Fitting a nanobody to a helical face of a MerR-type domain protein

The target, an HTH merR-type domain-containing protein from Bacillota, poses a problem of mixed chemistry. Its helices place isoleucine, leucine and methionine beside arginine and glutamate. Covering nonpolar surface is generally favorable, but stripping water from a charge is costly unless a partner compensates, and a binder has to manage both at once.

Target sequence: MTLLEMSREYGASAEIIHARVVELRAMERAQTDGEAARRLRRRVAELMPMWREMRELAALTARYYERSYHKNEKYTL

Starting nanobody (VHH): DVQLVESGGGLVQPGGSLRLSCAASGFTISSYSMGWFRQAPGKEREFIGAIQAGGGRTYYAVSEKGRFTISRDNSKNTLYLQMNSLRPEDTAVYYCAAARIPFGARSEDLYDYWGQGTLVTVSS

Predicted starting complex, target first:
Amino acid sequence: MTLLEMSREYGASAEIIHARVVELRAMERAQTDGEAARRLRRRVAELMPMWREMRELAALTARYYERSYHKNEKYTL
Amino acid sequence: DVQLVESGGGLVQPGGSLRLSCAASGFTISSYSMGWFRQAPGKEREFIGAIQAGGGRTYYAVSEKGRFTISRDNSKNTLYLQMNSLRPEDTAVYYCAAARIPFGARSEDLYDYWGQGTLVTVSS
Repeated sequence: MTLLEMSREYGASAEIIHARVVELRAMERAQTDGEAARRLRRRVAELMPMWREMRELAALTARYYERSYHKNEKYTL
Repeated sequence: DVQLVESGGGLVQPGGSLRLSCAASGFTISSYSMGWFRQAPGKEREFIGAIQAGGGRTYYAVSEKGRFTISRDNSKNTLYLQMNSLRPEDTAVYYCAAARIPFGARSEDLYDYWGQGTLVTVSS
């Protein structure tokens, strides 16, 4: 897997996680039961670090791809 | 129509081994990351391990390292969990699941498809 392909896969994973966070936040706003709302907030809190990690990895691999592309034109895209 | 069906559960003695199967239909399991979870009575569902999409790379919850092995057979569209050195605390309902995130995930919220589960009882 090339650096560009890795960056795209990390970015796609971040989008999936973010979509799930949005869903859970919408479900929380619809809750009238305080305990159910707290459980949904906990689920969001578990996902947020994973989302940030995927975004960071996407940016990191994209940055290394740019460096490799400029230094070595034969690097696979 | 997507479906995951676990099988291979049952009663086993402590120290024994068991292989669980998860047959998939309606999608190709090699295109998804696949995970195993379990839920003991009165407890929250617990992550066991996952296998990445497209490859054979696996990772496991720290507590399960060395006893459990995840594999898949793409020709049978089937995921496996080999469990060795079973203990009474391994008694649970075991679930397989599929996620579109190719790297696997420990959070159950990231799995799109779930099986109904198969019961494993470890007792004398």

All structures and outcomes here are computer predictions, ranked by a model's assessment of the interface, and none is measured. Residues are numbered sequentially along each chain, without an antibody numbering scheme.

At the start, the binder's CDR3 loop sets I101, F103 and L110 against the helices and pairs D109 with target arginines, while framework E44 forms a salt bridge with target R42. Each variant is compared with the parent sequence, meaning the best design so far, and its swaps are carried forward only if it ranks higher.

1. L110F, in CDR3, is expected to hurt binding. The leucine rests against target I17, L47 and M50, whereas the phenylalanine variant cannot be placed reliably on the target. Both side chains are nonpolar, so the likely difficulty is shape: a broad, rigid ring may not fit where a branched chain does.

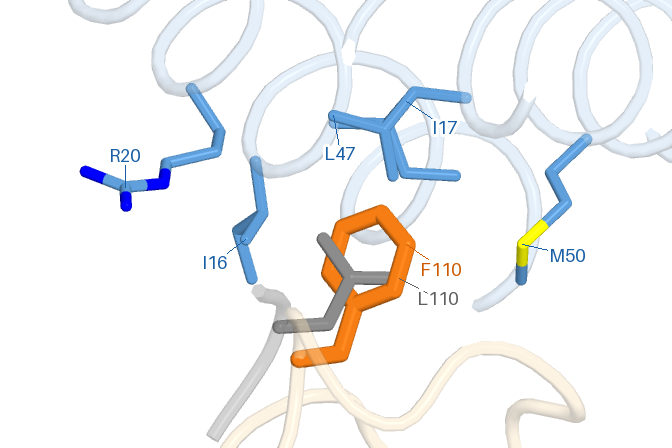
L110F beside target I16, I17, R20, L47 and M50, with the old side chain in gray, the new one in orange and target residues in blue. These views use one predicted model apiece and draw its polar contacts as dashes; the text counts only contacts that most of the models share.

2. D109I, one position earlier, ranks lower than the parent sequence. The aspartate forms salt bridges with target R20 and R43, has a backbone hydrogen bond to R20 and touches L47. Isoleucine removes a possible repulsion from target E46 but cannot pair with the arginines, which probably matters more. No dependable binding mode emerges.

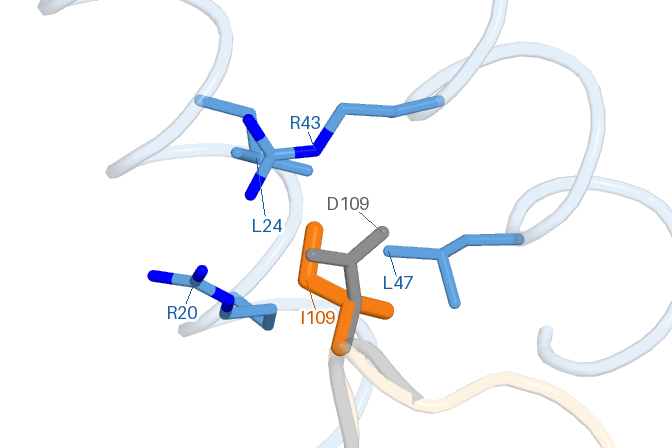
D109I near target R20, L24, R43 and L47, with the variant laid onto the earlier design's pose.

3. F103N, in CDR3, is predicted to be tolerated, ranking about level with the parent sequence. The ring lies against target E9 and Y10, while the smaller, polar asparagine meets M50 in a shifted pose. Binder R100 gains a salt bridge to target E23 but approaches the like-charged R20, binder I101 trades S13 and I16 for R20, and binder E44 loses its salt bridge. Gains and losses may cancel, and the swap is not kept.

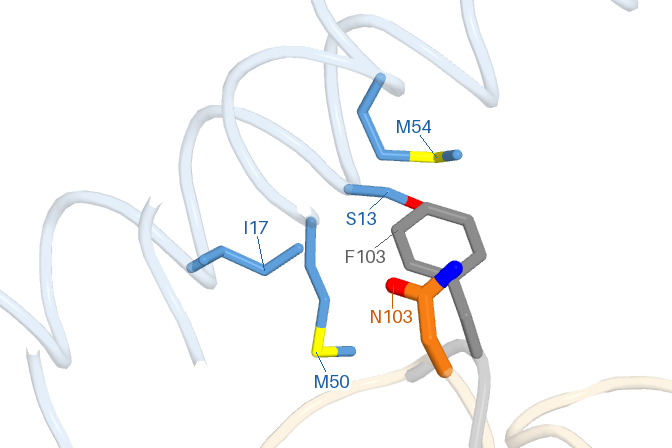
F103N with target S13, I17, M50 and M54, the old binder laid onto the new pose.

4. Q52S in CDR2 and A99S in CDR3 are together expected to enhance affinity greatly. Neither position holds a steady contact with the target before or after, so contacts do not explain the gain. Small, hydrogen-bonding serines might favor a useful loop conformation, but neither swap can be credited alone. Both enter the parent sequence.

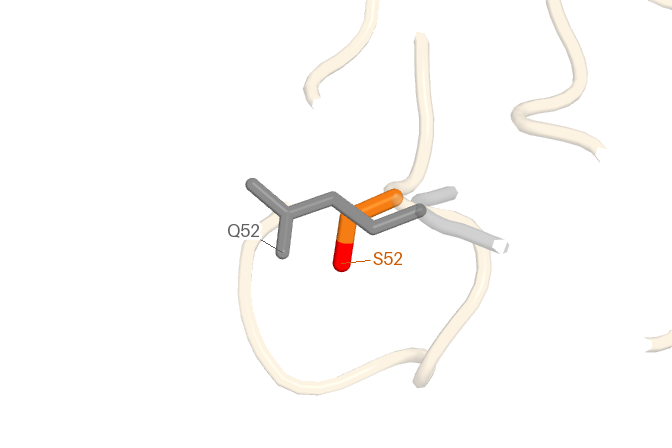
Q52S, with no target residue close enough to be drawn.

5. G54L in CDR2 with I101V in CDR3 ranks far lower. The leucine reaches target M1 and E9, where glycine has no lasting contact. However, I101 spans target S13, I16 and I17, and the shorter valine keeps only I16, which binder R100 no longer touches. Thinner packing along this helix may outweigh the added contacts, although the pair leaves the cause open.

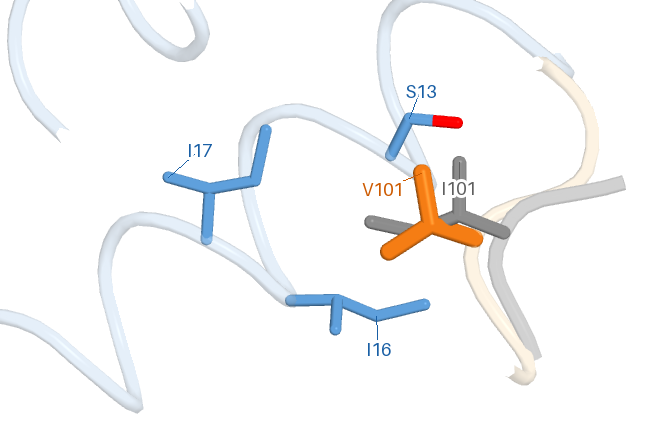
I101V against target S13, I16 and I17.

6. S107G, in CDR3, is predicted to be severely damaging. The serine only grazes target L47 and M50, yet without it the binder finds no convincing placement. Such light contact hardly accounts for the loss. Glycine allows more backbone conformations, so a plausible inference is that serine helps hold the loop in shape.

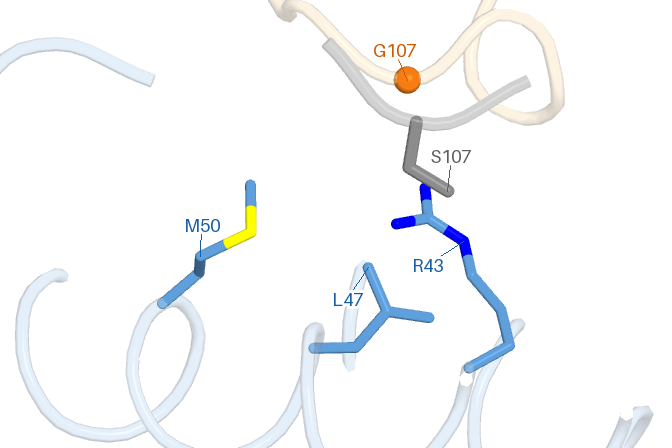
S107G near target R43, L47 and M50.

7. I101Y with A105W, both in CDR3, is far inferior by the score. In the parent sequence, I101 sits on target S13, I16 and I17, and A105 just brushes M50. With the aromatic replacements, the modelled complex becomes uncertain. Either ring could crowd the space between loop and helices.

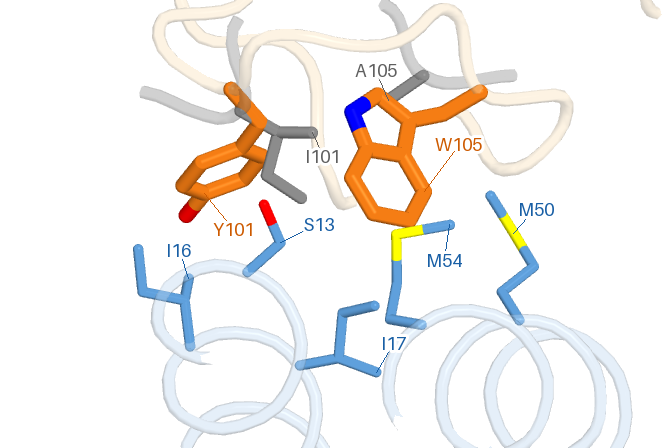
I101Y and A105W with target S13, I16, I17, M50 and M54.

8. The CDR3 swaps R100I and F103L are expected to reduce affinity sharply. R100 leans on target I16, and F103 covers E9, Y10 and M54; the variant has no trustworthy pose to compare. Losing arginine's reach or phenylalanine's flat face could be responsible, even though both replacements are hydrophobic.

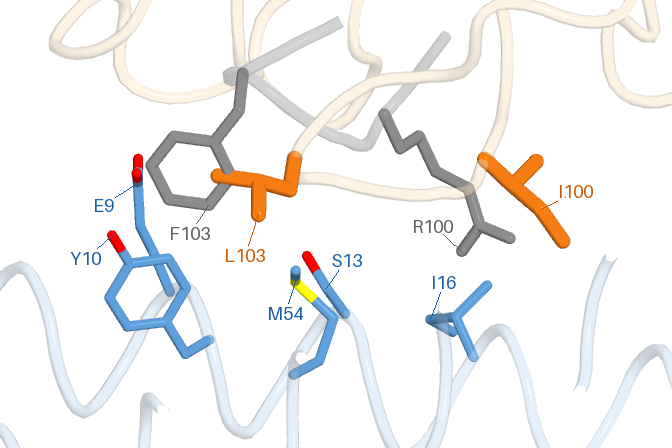
F103L and R100I with target E9, Y10, S13, I16 and M54.

9. D109Y combined with L110W is expected to hurt binding badly. The aspartate pairs with target R20 and R43, and the leucine meets the nonpolar I17, L47 and M50. The swaps remove a complementary charge and add considerable bulk, and either change might explain why the binder no longer settles in a well-defined position.

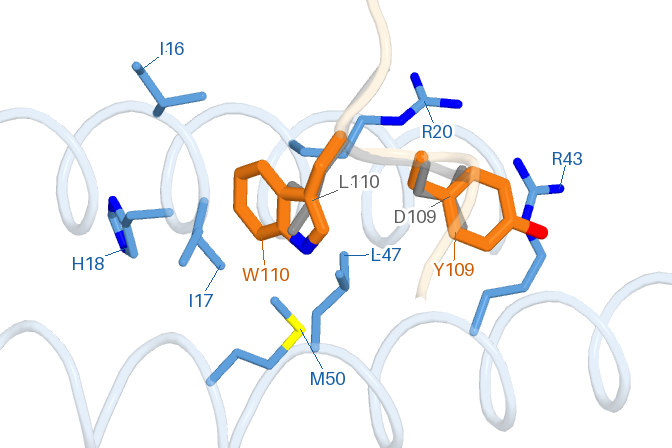
D109Y and L110W near target I17, R20, R43, L47 and M50, with the variant laid onto the earlier design's pose.

10. I101V with L110Y ranks far lower than the parent sequence. The original side chains both touch target I17, with I101 extending to S13 and I16 and L110 to L47 and M50. The new contacts cannot be assigned with confidence. Valine may leave a gap, while tyrosine brings a ring and a hydroxyl to an aliphatic patch.

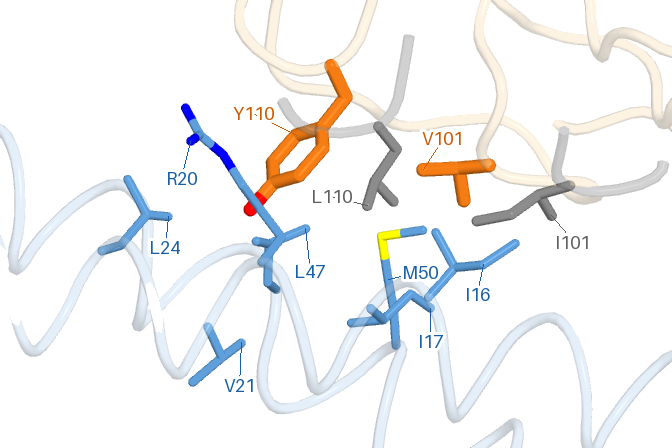
L110Y and I101V among target I16, I17, R20, L47 and M50.

11. D109Y alone is predicted to be highly damaging. Tyrosine retains the backbone hydrogen bond to target R20 and lies against R43, E46 and L47, but the salt bridges are gone. Binder S107 gains a hydrogen bond to target E46 and contact with M50, and binder L110 reaches R20, while I101 loses target I17. The added contacts evidently do not compensate. Together with D109I, this suggests that negative charge is what position 109 chiefly contributes.

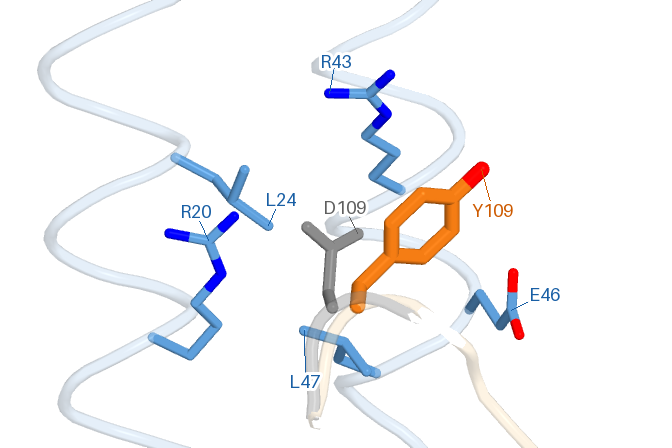
D109Y beside target R20, L24, R43, E46 and L47.

12. I101F paired with L110Q is greatly inferior by the score. Phenylalanine enlarges the side chain facing target S13, I16 and I17, and glutamine puts a polar amide where leucine meets I17, L47 and M50. No reliable complex is predicted. Crowding and the cost of burying an amide are both reasonable explanations, and this variant cannot separate them.

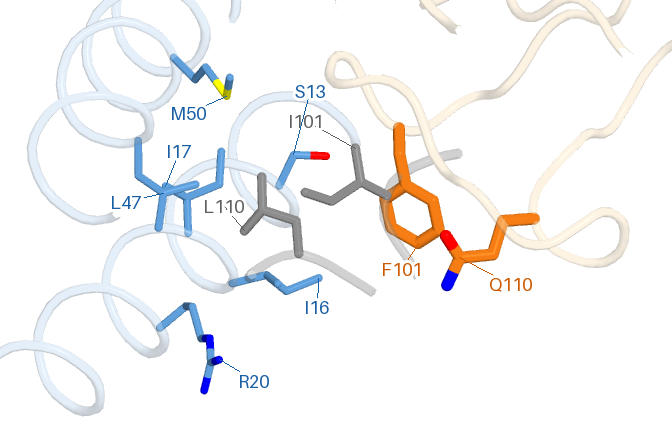
I101F and L110Q with target S13, I16, I17, R20, L47 and M50.

13. P102E, in CDR3, is expected to reduce affinity. Proline makes only glancing contact with target E9 and S13, whereas glutamate lies against E9, another acid. Binder F103 exchanges target M54 for M1, and binder L110 loses M50. Charge repulsion or the loss of proline's backbone restraint may disturb how the loop sits.

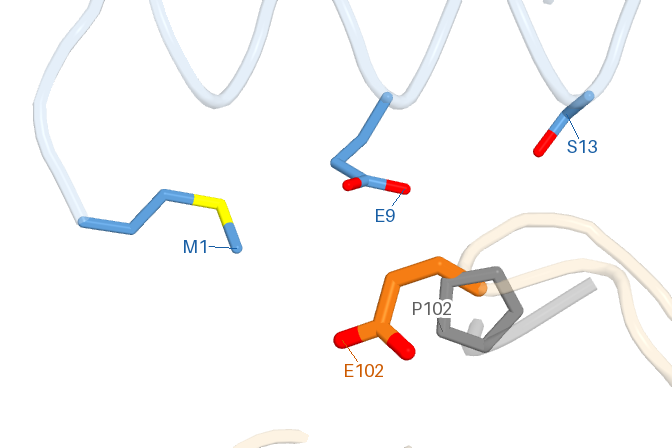
P102E near target M1, E9 and S13.

14. R106K with S107G, both in CDR3, ranks much lower. R106 skims target M50, and S107 skims L47 and M50; after the swaps, the binder's placement is unresolved. Lysine preserves the positive charge, and S107G already causes a large predicted loss alone, so the glycine may be sufficient explanation. The effect of R106K itself remains unknown.

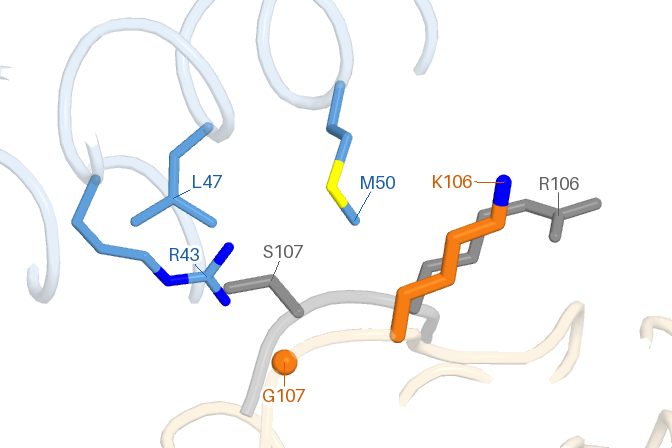
S107G and R106K near target R43, L47 and M50.

15. F103I together with R106S is inferior by the score. Isoleucine keeps the phenylalanine's contacts with target Y10 and M54 but gives up E9. Serine, like the arginine before it, scarcely reaches target M50, and binder R100 loses I16. Reduced coverage of the helix is a possible cause, though neither swap is tested alone.

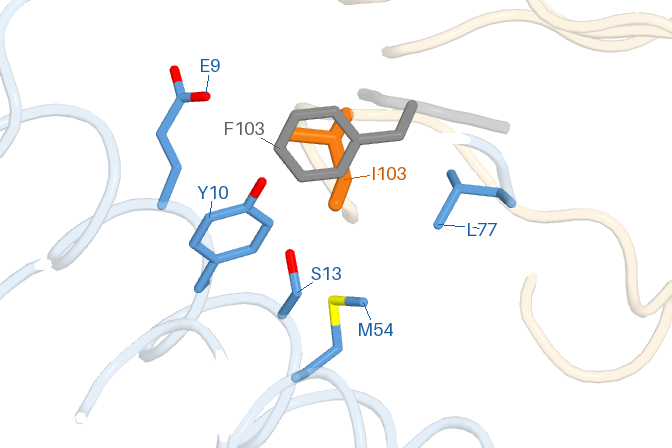
F103I with target E9, Y10, S13, M54 and L77.

16. G54I, in CDR2, is expected to help binding and joins the parent sequence. Where glycine offers no side chain, isoleucine rests on target M1 and E9, plausibly using their nonpolar portions. Binder I101 gains target M50 as L110 releases it, and binder F103 gains S13. Leucine reaches the same target residues in variant 5, which casts suspicion on I101V there, although leucine and isoleucine need not behave alike.

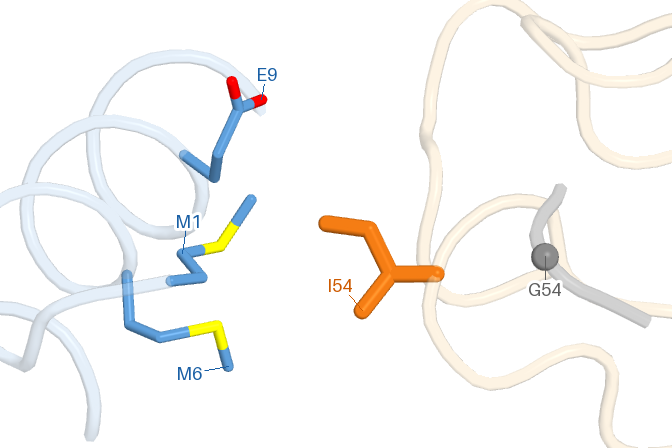
G54I with target M1, M6 and E9, the old binder laid onto the new pose.

17. G104Y, in CDR3, is predicted to be damaging. Tyrosine, like glycine, makes only marginal contact with target M50. Binder A105 now settles against M50, while R100 loses target I16. These small changes give no clear explanation; the loop may need a backbone geometry that glycine adopts more easily.

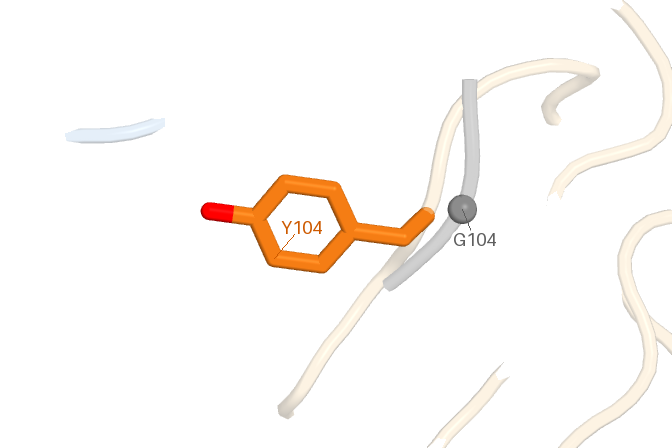
G104Y, with no target residue near enough to be shown.

18. I54F with I101D is expected to reduce affinity steeply. Binder I54 contacts target M1 and E9, and I101 contacts S13, I16, I17 and M50, but the variant yields no credible bound arrangement. Burying a carboxylate among the largely nonpolar neighbors of position 101 is probably costly, though the ring at position 54 may also contribute.

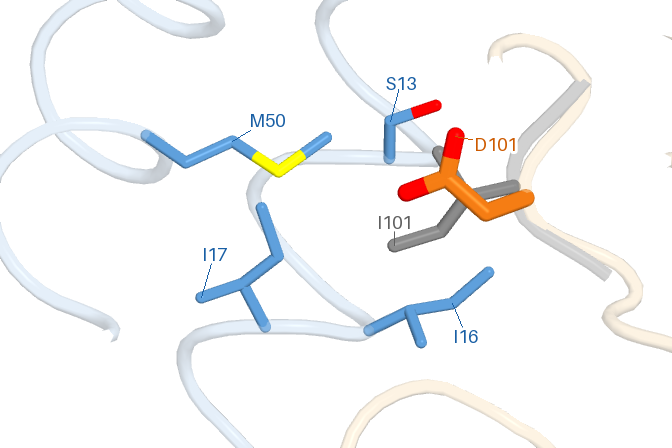
I101D near target S13, I16, I17 and M50, with the variant laid onto the earlier design's pose.

The best design overall is variant 16, which carries Q52S, G54I and A99S. It ranks far higher than the starting nanobody, and its interface is predicted with confidence.

Final sequence: DVQLVESGGGLVQPGGSLRLSCAASGFTISSYSMGWFRQAPGKEREFIGAISAIGGRTYYAVSEKGRFTISRDNSKNTLYLQMNSLRPEDTAVYYCAASRIPFGARSEDLYDYWGQGTLVTVSS

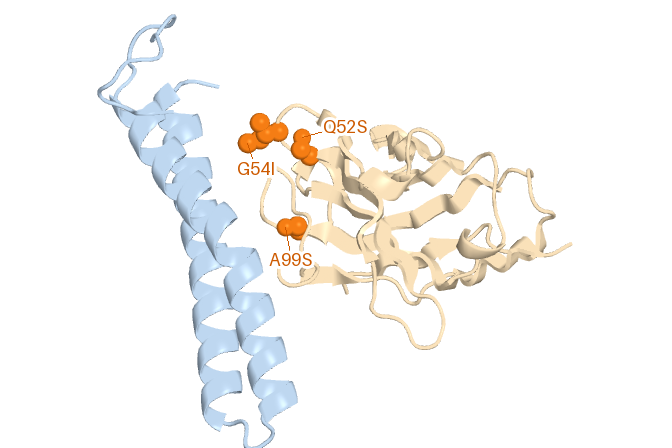
The whole final complex, with the target in pale blue, the binder in pale orange and side chains that differ from the start as orange spheres.

For this target, the predictions favor a CDR3 with medium-sized aliphatic side chains beside a well-placed acid. Binder I101 covers target S13, I16, I17 and M50, and L110 covers I17 and L47. Every variant that alters either ranks lower, although I101 is only ever changed alongside another residue. Position 109 appears to need its negative charge, facing target R20 and R43.

Around this core, binder R100 lies on target I16, and F103 on E9, Y10, S13 and M54. The ring at 103 may be replaceable, since asparagine is tolerated in the starting design with a shifted pose. In CDR2, the predictions favor isoleucine at binder position 54, extending the interface to target M1 and E9. They also strongly favor the serine pair at binder positions 52 and 99, despite its lack of steady target contact.

The predictions argue against aromatic or polar replacements at binder positions 101 and 110, against removing the charge at 109, and against glutamate at 102 beside target E9. They also favor retaining binder P102, G104 and S107, which hardly touch the target but may shape the loop that does.